Interviewer: The target is UPF0401 protein c4569 from Escherichia coli O6:H1: MSDCHPVLLPEGPFSREQAVAVTTAYRNVLIEDDQGTHFRLVIRNAEGQLRWRCWNFEPDAGKQLNSYLASEGILRQ

The starting antibody Fv is: VH: EVQLVQSGAEVKKPGSSVKVSCKASGGTSGNYPISWVRQAPGQGLEWMGVILMKNGDANYAQKFQGRVTITADESTSTAYMELSSLRSEDTAVYYCARLESPDGYRLSWGQGTLVTVSS VL: NFMLTQPHSVSESPGKTVTISCTRSSGDDLGYYIQWYQQRPGSAPTTVIYEDDKRASGVPDRFSGSIDSSSNSASLTISGLKTEDEADYYCQSYDSRIKGVVFGGGTKLTVL

Here is the predicted structure of the unmutated complex.
Amino acid sequence: MSDCHPVLLPEGPFSREQAVAVTTAYRNVLIEDDQGTHFRLVIRNAEGQLRWRCWNFEPDAGKQLNSYLASEGILRQ
Amino acid sequence: EVQLVQSGAEVKKPGSSVKVSCKASGGTSGNYPISWVRQAPGQGLEWMGVILMKNGDANYAQKFQGRVTITADESTSTAYMELSSLRSEDTAVYYCARLESPDGYRLSWGQGTLVTVSS
Amino acid sequence: NFMLTQPHSVSESPGKTVTISCTRSSGDDLGYYIQWYQQRPGSAPTTVIYEDDKRASGVPDRFSGSIDSSSNSASLTISGLKTEDEADYYCQSYDSRIKGVVFGGGTKLTVL
């Protein structure tokens, strides 16, 4: 499948499986600082500059992510 | 600013177990990770594992897999580290550490708990 | 395997500048941040630098952190050394392959 579709998460904390779905759909979204129980999800622009990040356990993590995906996400081809 | 207060020093015999507590107070409440790090006399810092308070999910360094159990009681904001089958080389100061805020990545550290394993 | 290597000890005179290195072993280091902790004798560690170059609250501005991508290393620089800076210093990062935390071996700073 060469085309990916937008992926939105529930507004609260998200799981590793949900994060992986996002990183699979968007080429500029990465899992960083992974400690097993928790990790960061990070969005960088085309130049590699940090645009957003949060820990997956933050109460509004998914809400933040969805907002930044709409403006900064780069879907994989 | 979060304060981490640990249980008192312990003297243990080889083969026994120890359970150290770490109570968080002040600072922002919530589902913060609590890490456990130990330091043998004259040695460096050694990561043992981490727990995410609300979920109860824990992850352990491979060296301690099978001997360490990290648990949490979210209602009291307390994490616990239990190390079993103690040996003399387990003599160390055991620290807990927690993030100070969700947007900050600075750790606050407990005062440490000396565990001495001797016959 | 991911390792953080620090010099065992460094020393310098009061008023001078010291740099403590922290070198990552080969491997993927993209997006990994370096923290620095200070541990005075008999005390718990305290955070000095987080996320490569951000000073923790209450830390003097003579402490600074930096990253050198070309050498895959981080540095803690302390200018205007004071005797109170005498401590052990540890760098720390994350290793996503083992899903864990890695500490450097520590550097003993002596202020002579």
């Amino acid at each position: 499948m060469s085309d990916c579709h937008p992926v939105l998460l529930p507004e609260g904390p998200f799981s590793r499986e949900q994060a992986v779905a996002v990183t699979t759909a968007y080429r500029n979204v990465l899992i960083e600082d992974d400690q097993g129980t928790h990790f960061r999800l990070v969005i960088r622009n085309a130049e590699g500059q940090l645009r957003w990040r949060c820990w997956n356990f933050e109460p509004d993590a998914g809400k933040q992510l969805n907002s930044y995906l709409a403006s900064e996400g780069i879907l994989r081809q | 600013e979060v304060q981490l207060v640990q249980s008192g020093a312990e003297v243990k015999k080889p083969g026994s177990s120890v359970k150290v507590s770490c109570k968080a107070s002040g600072g922002t409440s919530g589902n913060y990770p609590i890490s456990w790090v130990r330091q043998a006399p004259g040695q460096g810092l050694e990561w043992m594992g981490v727990i995410l308070m609300k979920n109860g999910d824990a992850n352990y360094a491979q060296k301690f897999q099978g001997r360490v159990t990290i648990t949490a009681d979210e209602s009291t904001s307390t994490a616990y580290m239990e190390l079993s089958s103690l040996r003399s080389e387990d003599t160390a100061v055991y620290y807990c550490a927690r993030l100070e805020s969700p947007d900050g990545y600075r750790l606050s550290w407990g005062q440490g708990t000396l565990v001495t394993v001797s016959s | 395997n991911f390792m953080l290597t620090q010099p065992h000890s460094v020393s310098e005179s009061p008023g001078k500048t010291v740099t403590i290195s922290c070198t990552r072993s080969s491997g993927d280091d993209l997006g990994y941040y370096i923290q620095w902790y200070q541990q005075r004798p008999g005390s718990a560690p305290t955070t000095v630098i987080y996320e490569d170059d951000k000073r923790a609250s209450g830390v003097p501005d003579r402490f600074s952190g930096s990253i050198d991508s070309s050498s895959n290393s981080a540095s803690l620089t302390i200018s205007g050394l004071k005797t109170e800076d005498e401590a052990d210093y540890y760098c720390q990062s994350y290793d996503s392959r083992i899903k864990g935390v890695v500490f450097g071996g520590g550097t003993k700073l002596t202020v002579l």

Where is the site?

Designer: It spans loop residues P13, D33 through H38, F57 and E58, strand residues E32, R40, V42, R44, R53 and W55, and helical R16. I mark binder residues heavy or light, numbered sequentially along each chain; unmarked residues are the target's. All structures and binding effects here are computed, not measured.

Interviewer: Before I order heavy P33->Q, in CDR-H1, does it hurt binding?

Designer: The start has no reliable pose to read contacts from. Yes, predicted binding suffers. This candidate cannot be placed reliably either, so the cause is unclear and the start stays.

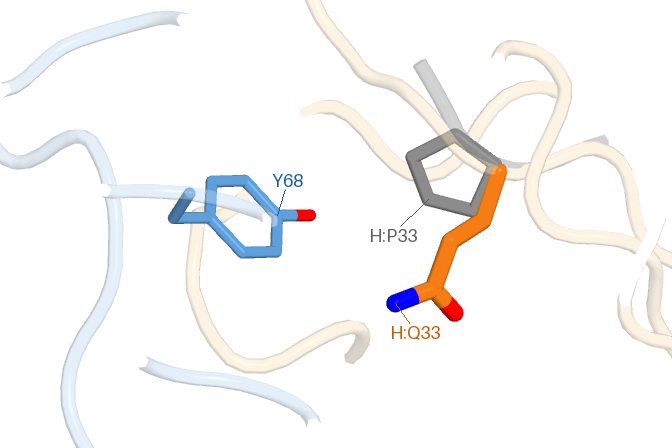
Heavy P33->Q near Y68, with the old binder laid onto the new pose (old side chain gray, new orange, target residues blue). Here and below, any dashes link polar atoms that lie close in one sampled model; only those that persist from model to model count as bonds in the text.

Interviewer: Estimate whether heavy P102->K, in CDR-H3 of that unplaced start, improves, impairs or maintains binding.

Designer: It likely improves it greatly, and becomes the current lead. The lysine makes no consistent contact, so perhaps removing proline frees the loop to take a more suitable shape.

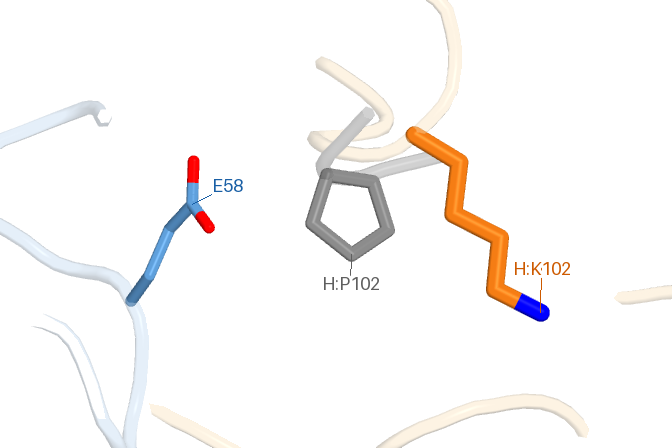
Heavy P102->K near E58.

Interviewer: Heavy L52 in CDR-H2 rests against T37 and F57, and light Y94 in CDR-L3 against Q35. How does heavy L52->Y + light Y94->T fare against the current lead?

Designer: Far worse in prediction, with no dependable pose left. Tyrosine may be too bulky for the leucine's place, but either change could be responsible.

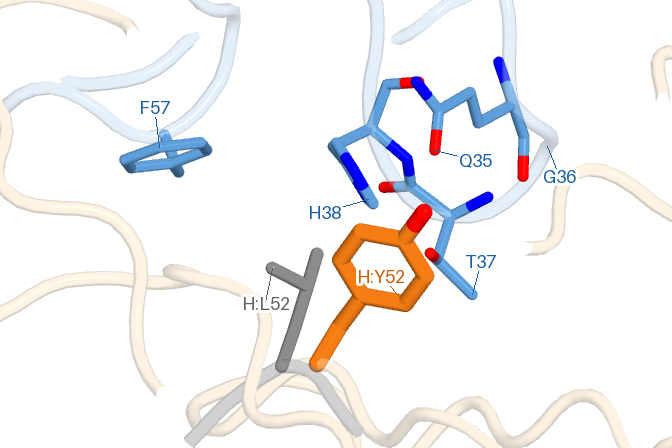
Heavy L52->Y laid onto the earlier pose, near T37, H38 and F57.

Interviewer: Is heavy K54->I + heavy D103->H likely to make the binder stickier? Neither old residue, in CDR-H2 and CDR-H3 respectively, holds a contact.

Designer: Yes, it is predicted to be stickier, and both changes carry forward. The isoleucine meets P13 and F57, heavy D57 reaches T37, and the histidine makes no lasting contact. Covering a nonpolar patch plausibly helps, though neither change is tested alone.

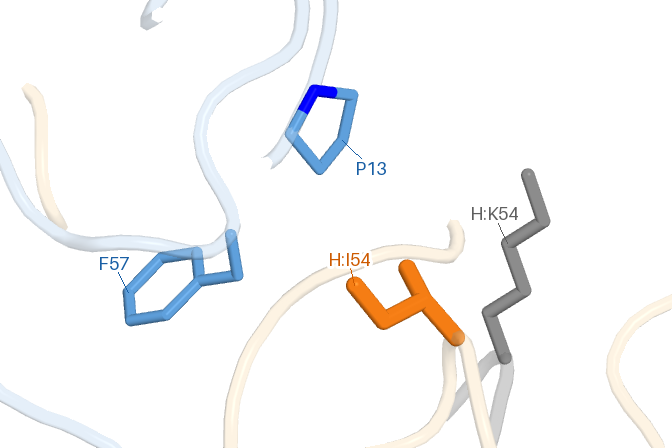
Heavy K54->I near P13 and F57.

Interviewer: Heavy L52 still touches T37 and F57, while light Y33 in CDR-L1 hydrogen-bonds to R53. True or false: heavy L52->V + light Y33->K would outperform the current lead.

Designer: False, it is expected to underperform badly. Valine keeps T37 but loses F57, and lysine only grazes D33. Shorter reach and a positive charge replacing the partner of R53 may both cost something.

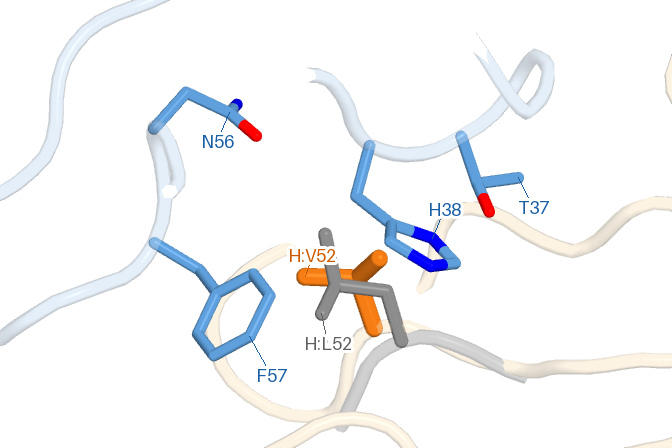
Heavy L52->V near T37, H38, N56 and F57.

Interviewer: Could heavy I54->M + light Y94->S weaken the interaction? The isoleucine touches P13 and F57; the tyrosine lies against Q35 and hydrogen-bonds to its backbone.

Designer: Unlikely; the pair is predicted to strengthen it, and gives the current lead. Methionine keeps both partners, while serine touches Q35 and hydrogen-bonds to D33. The pose shifts: light Y32 leaves D33 and D34, but heavy V50 gains T37 and H38, and heavy N59 bonds to the Q35 backbone. A smaller side chain may let this target loop settle differently, but the credit cannot be divided.

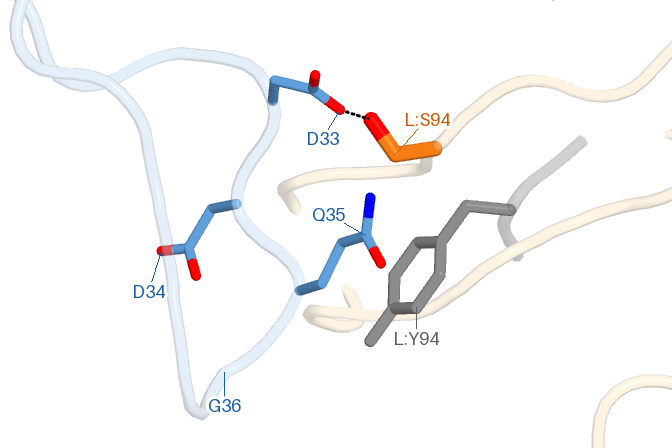
Light Y94->S near D33, D34, Q35 and G36.

Interviewer: Heavy P33 now sits against H38 and F57, and heavy K102 against E58. Before I order heavy P33->A + heavy K102->P, does it hurt?

Designer: Yes, modelled binding suffers severely. Alanine only brushes H38, the new proline skims W55 and E58, and heavy Y32 loses F57. Weaker packing around the aromatic residues probably outweighs contacts gained elsewhere.

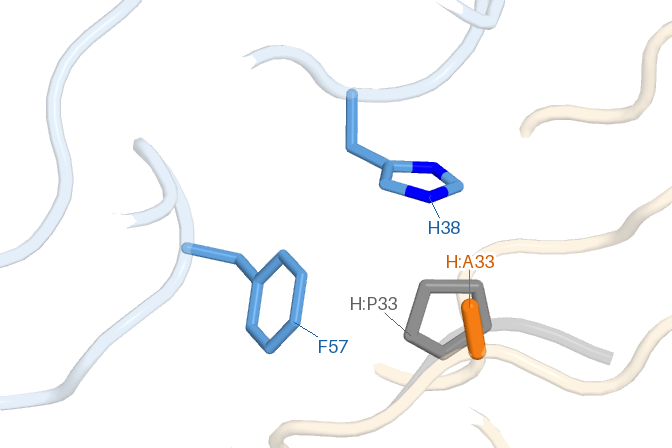
Heavy P33->A near H38 and F57.

Interviewer: In CDR-L3, light K99 touches D34, G36 and the similarly charged R16, and light V101 touches Q35. Estimate the effect of light K99->V + light V101->L.

Designer: A large predicted impairment. The new valine meets Q35, leucine holds no contact, and light Y33 loses E32. The lysine's reach may be worth more than relief from charge repulsion, though the leucine could also be at fault.

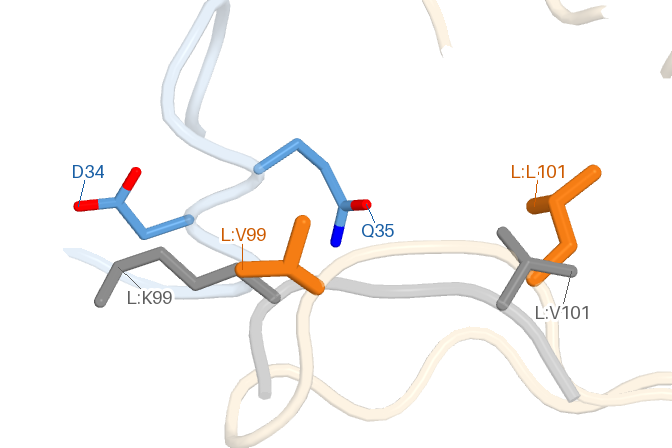
Light K99->V + light V101->L near D34 and Q35, with the old binder laid onto the new pose.

Interviewer: How does light S94->R + light K99->D fare? It replaces the serine bonded to D33 and that same lysine beside R16.

Designer: It is computed to fare far worse. Arginine bonds to the D34 backbone and touches Q35, but aspartate hardly reaches Q35 and G36 and forms no salt bridge with R16. The pose shifts, breaking hydrogen bonds from heavy N59 and light Y33, which may explain the loss.

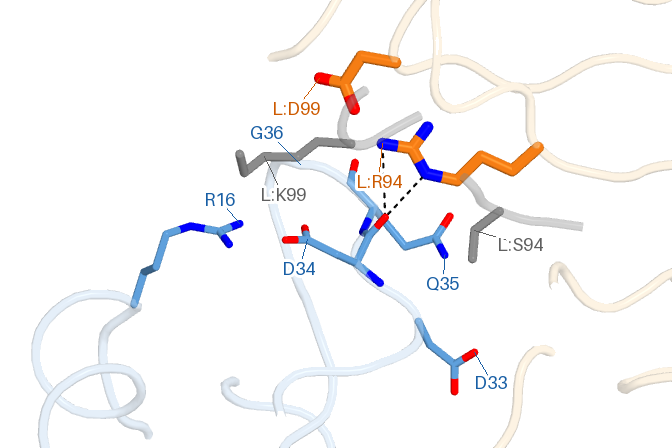
Light S94->R + light K99->D near R16 and D33 through G36.

Interviewer: Light Y33 hydrogen-bonds to E32 and also contacts D33, R40 and R53. Is light Y33->L + light K99->V, again removing the lysine by R16, likely to be stickier?

Designer: No, much less sticky, by prediction. Leucine retains only R53, and valine touches D34 and Q35. Both replacements are shorter and nonpolar, which probably suits this charged surface poorly.

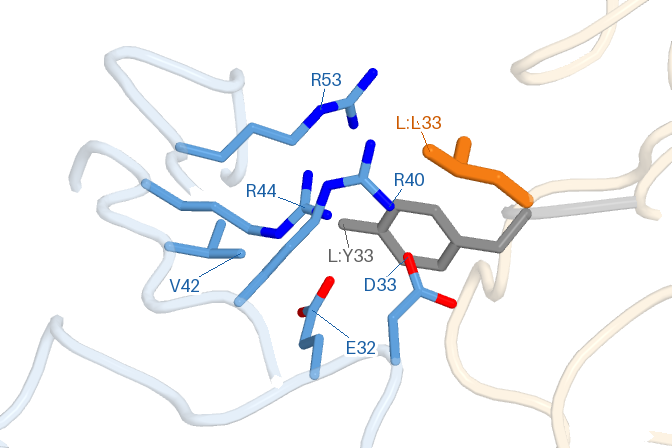
Light Y33->L near E32, D33, R40 and R53.

Interviewer: True or false: heavy K102->P alone, replacing the lysine against E58, would outperform the current lead.

Designer: False, it is predicted to underperform. Proline makes no stable contact, light Y33 loses its packing against E32, and light K99 leaves R16. Such distant effects suggest that this loop influences how the whole binder sits.

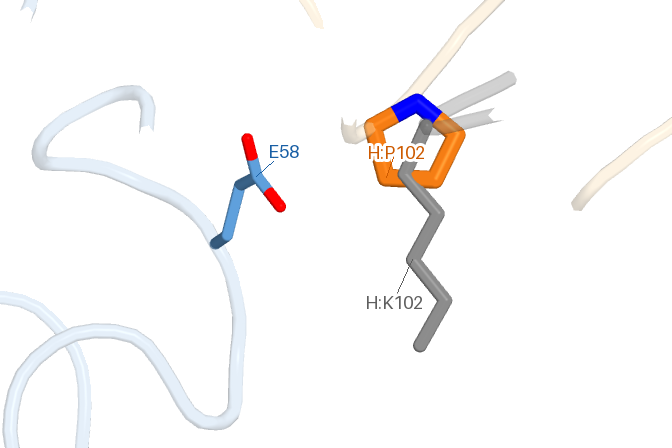
Heavy K102->P near E58.

Interviewer: Could heavy N31->V + light Y33->E weaken the interaction? The CDR-H1 asparagine grazes F57, and the tyrosine spans E32, D33, R40 and R53.

Designer: Yes, weakening is expected. Valine has no regular partner. Glutamate forms salt bridges with R40 and R53, but sits near the negative D33 and lacks the bond to E32. A patch of mixed charge may prefer neutral tyrosine, although this candidate does not isolate that change.

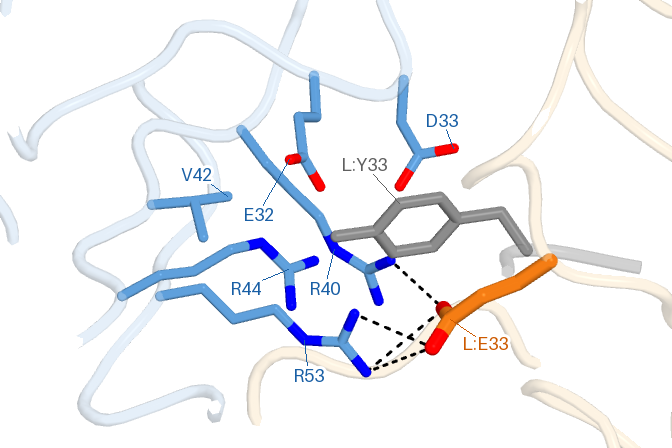
Light Y33->E near E32, D33, R40 and R53.

Interviewer: Light I34 in CDR-L1 and light A56 in CDR-L2 have no persistent contacts. Before I order light I34->V + light A56->P, does it hurt?

Designer: No, it is essentially neutral in prediction. Neither replacement engages the target, which is presumably why. The current lead stays.

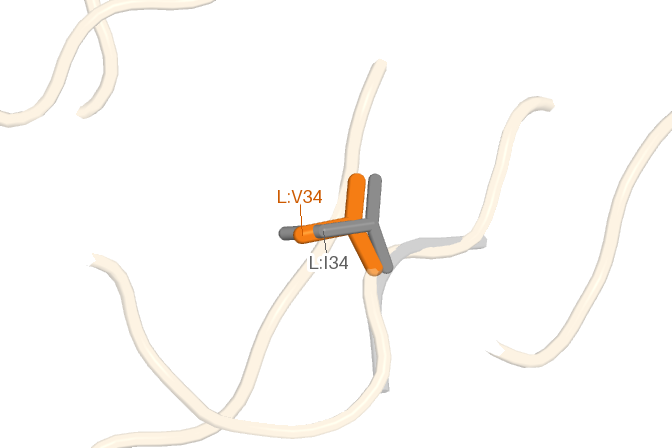
Light I34->V, with no target residue close enough to draw.

Interviewer: Estimate the effect of heavy L52->I + heavy L99->Y. The first leucine touches T37 and F57; the second, in CDR-H3, touches W55 and F57.

Designer: Computed binding falls sharply. Tyrosine keeps both partners, but isoleucine loses F57, and heavy M54 loses P13 and F57. As with valine, branching near the backbone may fit heavy position 52 poorly, or the larger tyrosine may displace its neighbors.

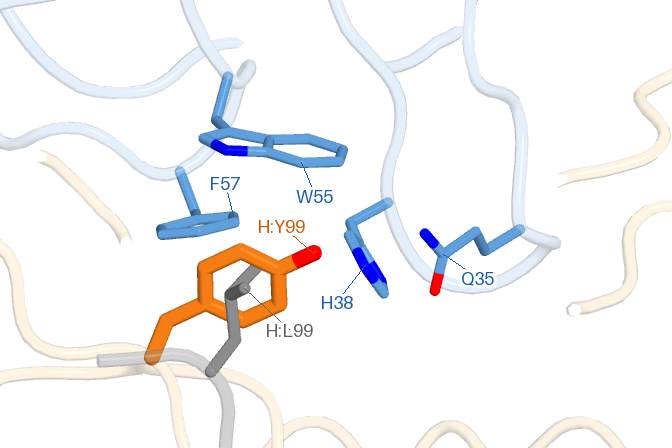
Heavy L99->Y near Q35, H38, W55 and F57.

Interviewer: Light D28 in CDR-L1 holds no contact, and light G100 in CDR-L3 just brushes D34 and Q35. How does light D28->S + light G100->V fare?

Designer: It is predicted to fare worse. Serine finds no partner and valine grazes D34. Light Y33 loses R40, yet hydrogen bonds appear elsewhere, so the contacts do not clearly explain the result.

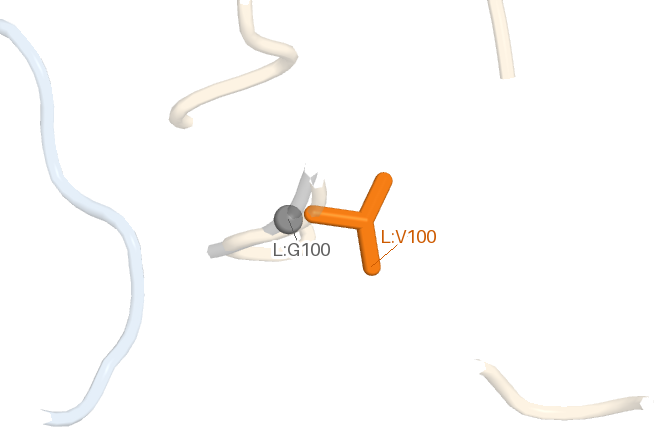
Light G100->V, with no target residue close enough to draw.

Interviewer: Which design is best overall?

Designer: The one carrying heavy K54->M + heavy P102->K + heavy D103->H + light Y94->S. It is predicted to bind far better than the start, with a confidently modelled interface: VH: EVQLVQSGAEVKKPGSSVKVSCKASGGTSGNYPISWVRQAPGQGLEWMGVILMMNGDANYAQKFQGRVTITADESTSTAYMELSSLRSEDTAVYYCARLESKHGYRLSWGQGTLVTVSS VL: NFMLTQPHSVSESPGKTVTISCTRSSGDDLGYYIQWYQQRPGSAPTTVIYEDDKRASGVPDRFSGSIDSSSNSASLTISGLKTEDEADYYCQSSDSRIKGVVFGGGTKLTVL

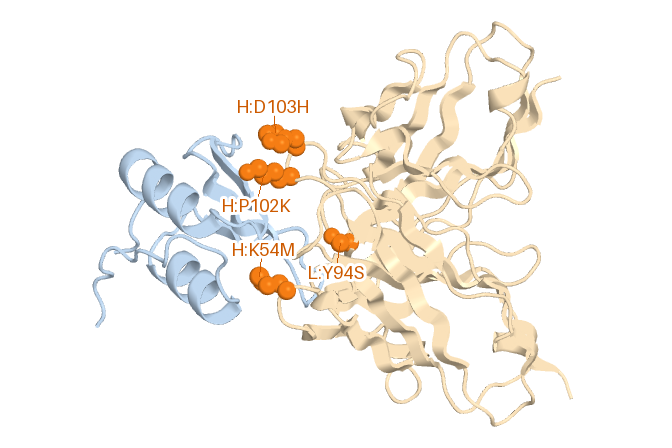
The final complex, with the target pale blue, the binder pale orange and side chains differing from the start as orange spheres.

Interviewer: What does this target want from a binder?

Designer: The predictions favor nonpolar packing around F57 from heavy Y32, P33, L52, M54 and L99, extending to P13, T37, H38 and W55. Heavy K102 and Y105 meet E58. Along the D33 to G36 loop, they favor compact hydrogen-bonding residues: light S94, light S96 and heavy N59. The charged patch suits tyrosine at light 33, with light E51 pairing with R40 and R53, and light 99 appears to suit a long lysine despite nearby R16.

They argue most directly against proline at heavy 102 and glutamine at heavy 33. Replacing heavy L52, light Y33 or light K99 also loses in every candidate that tries it, though always alongside another change.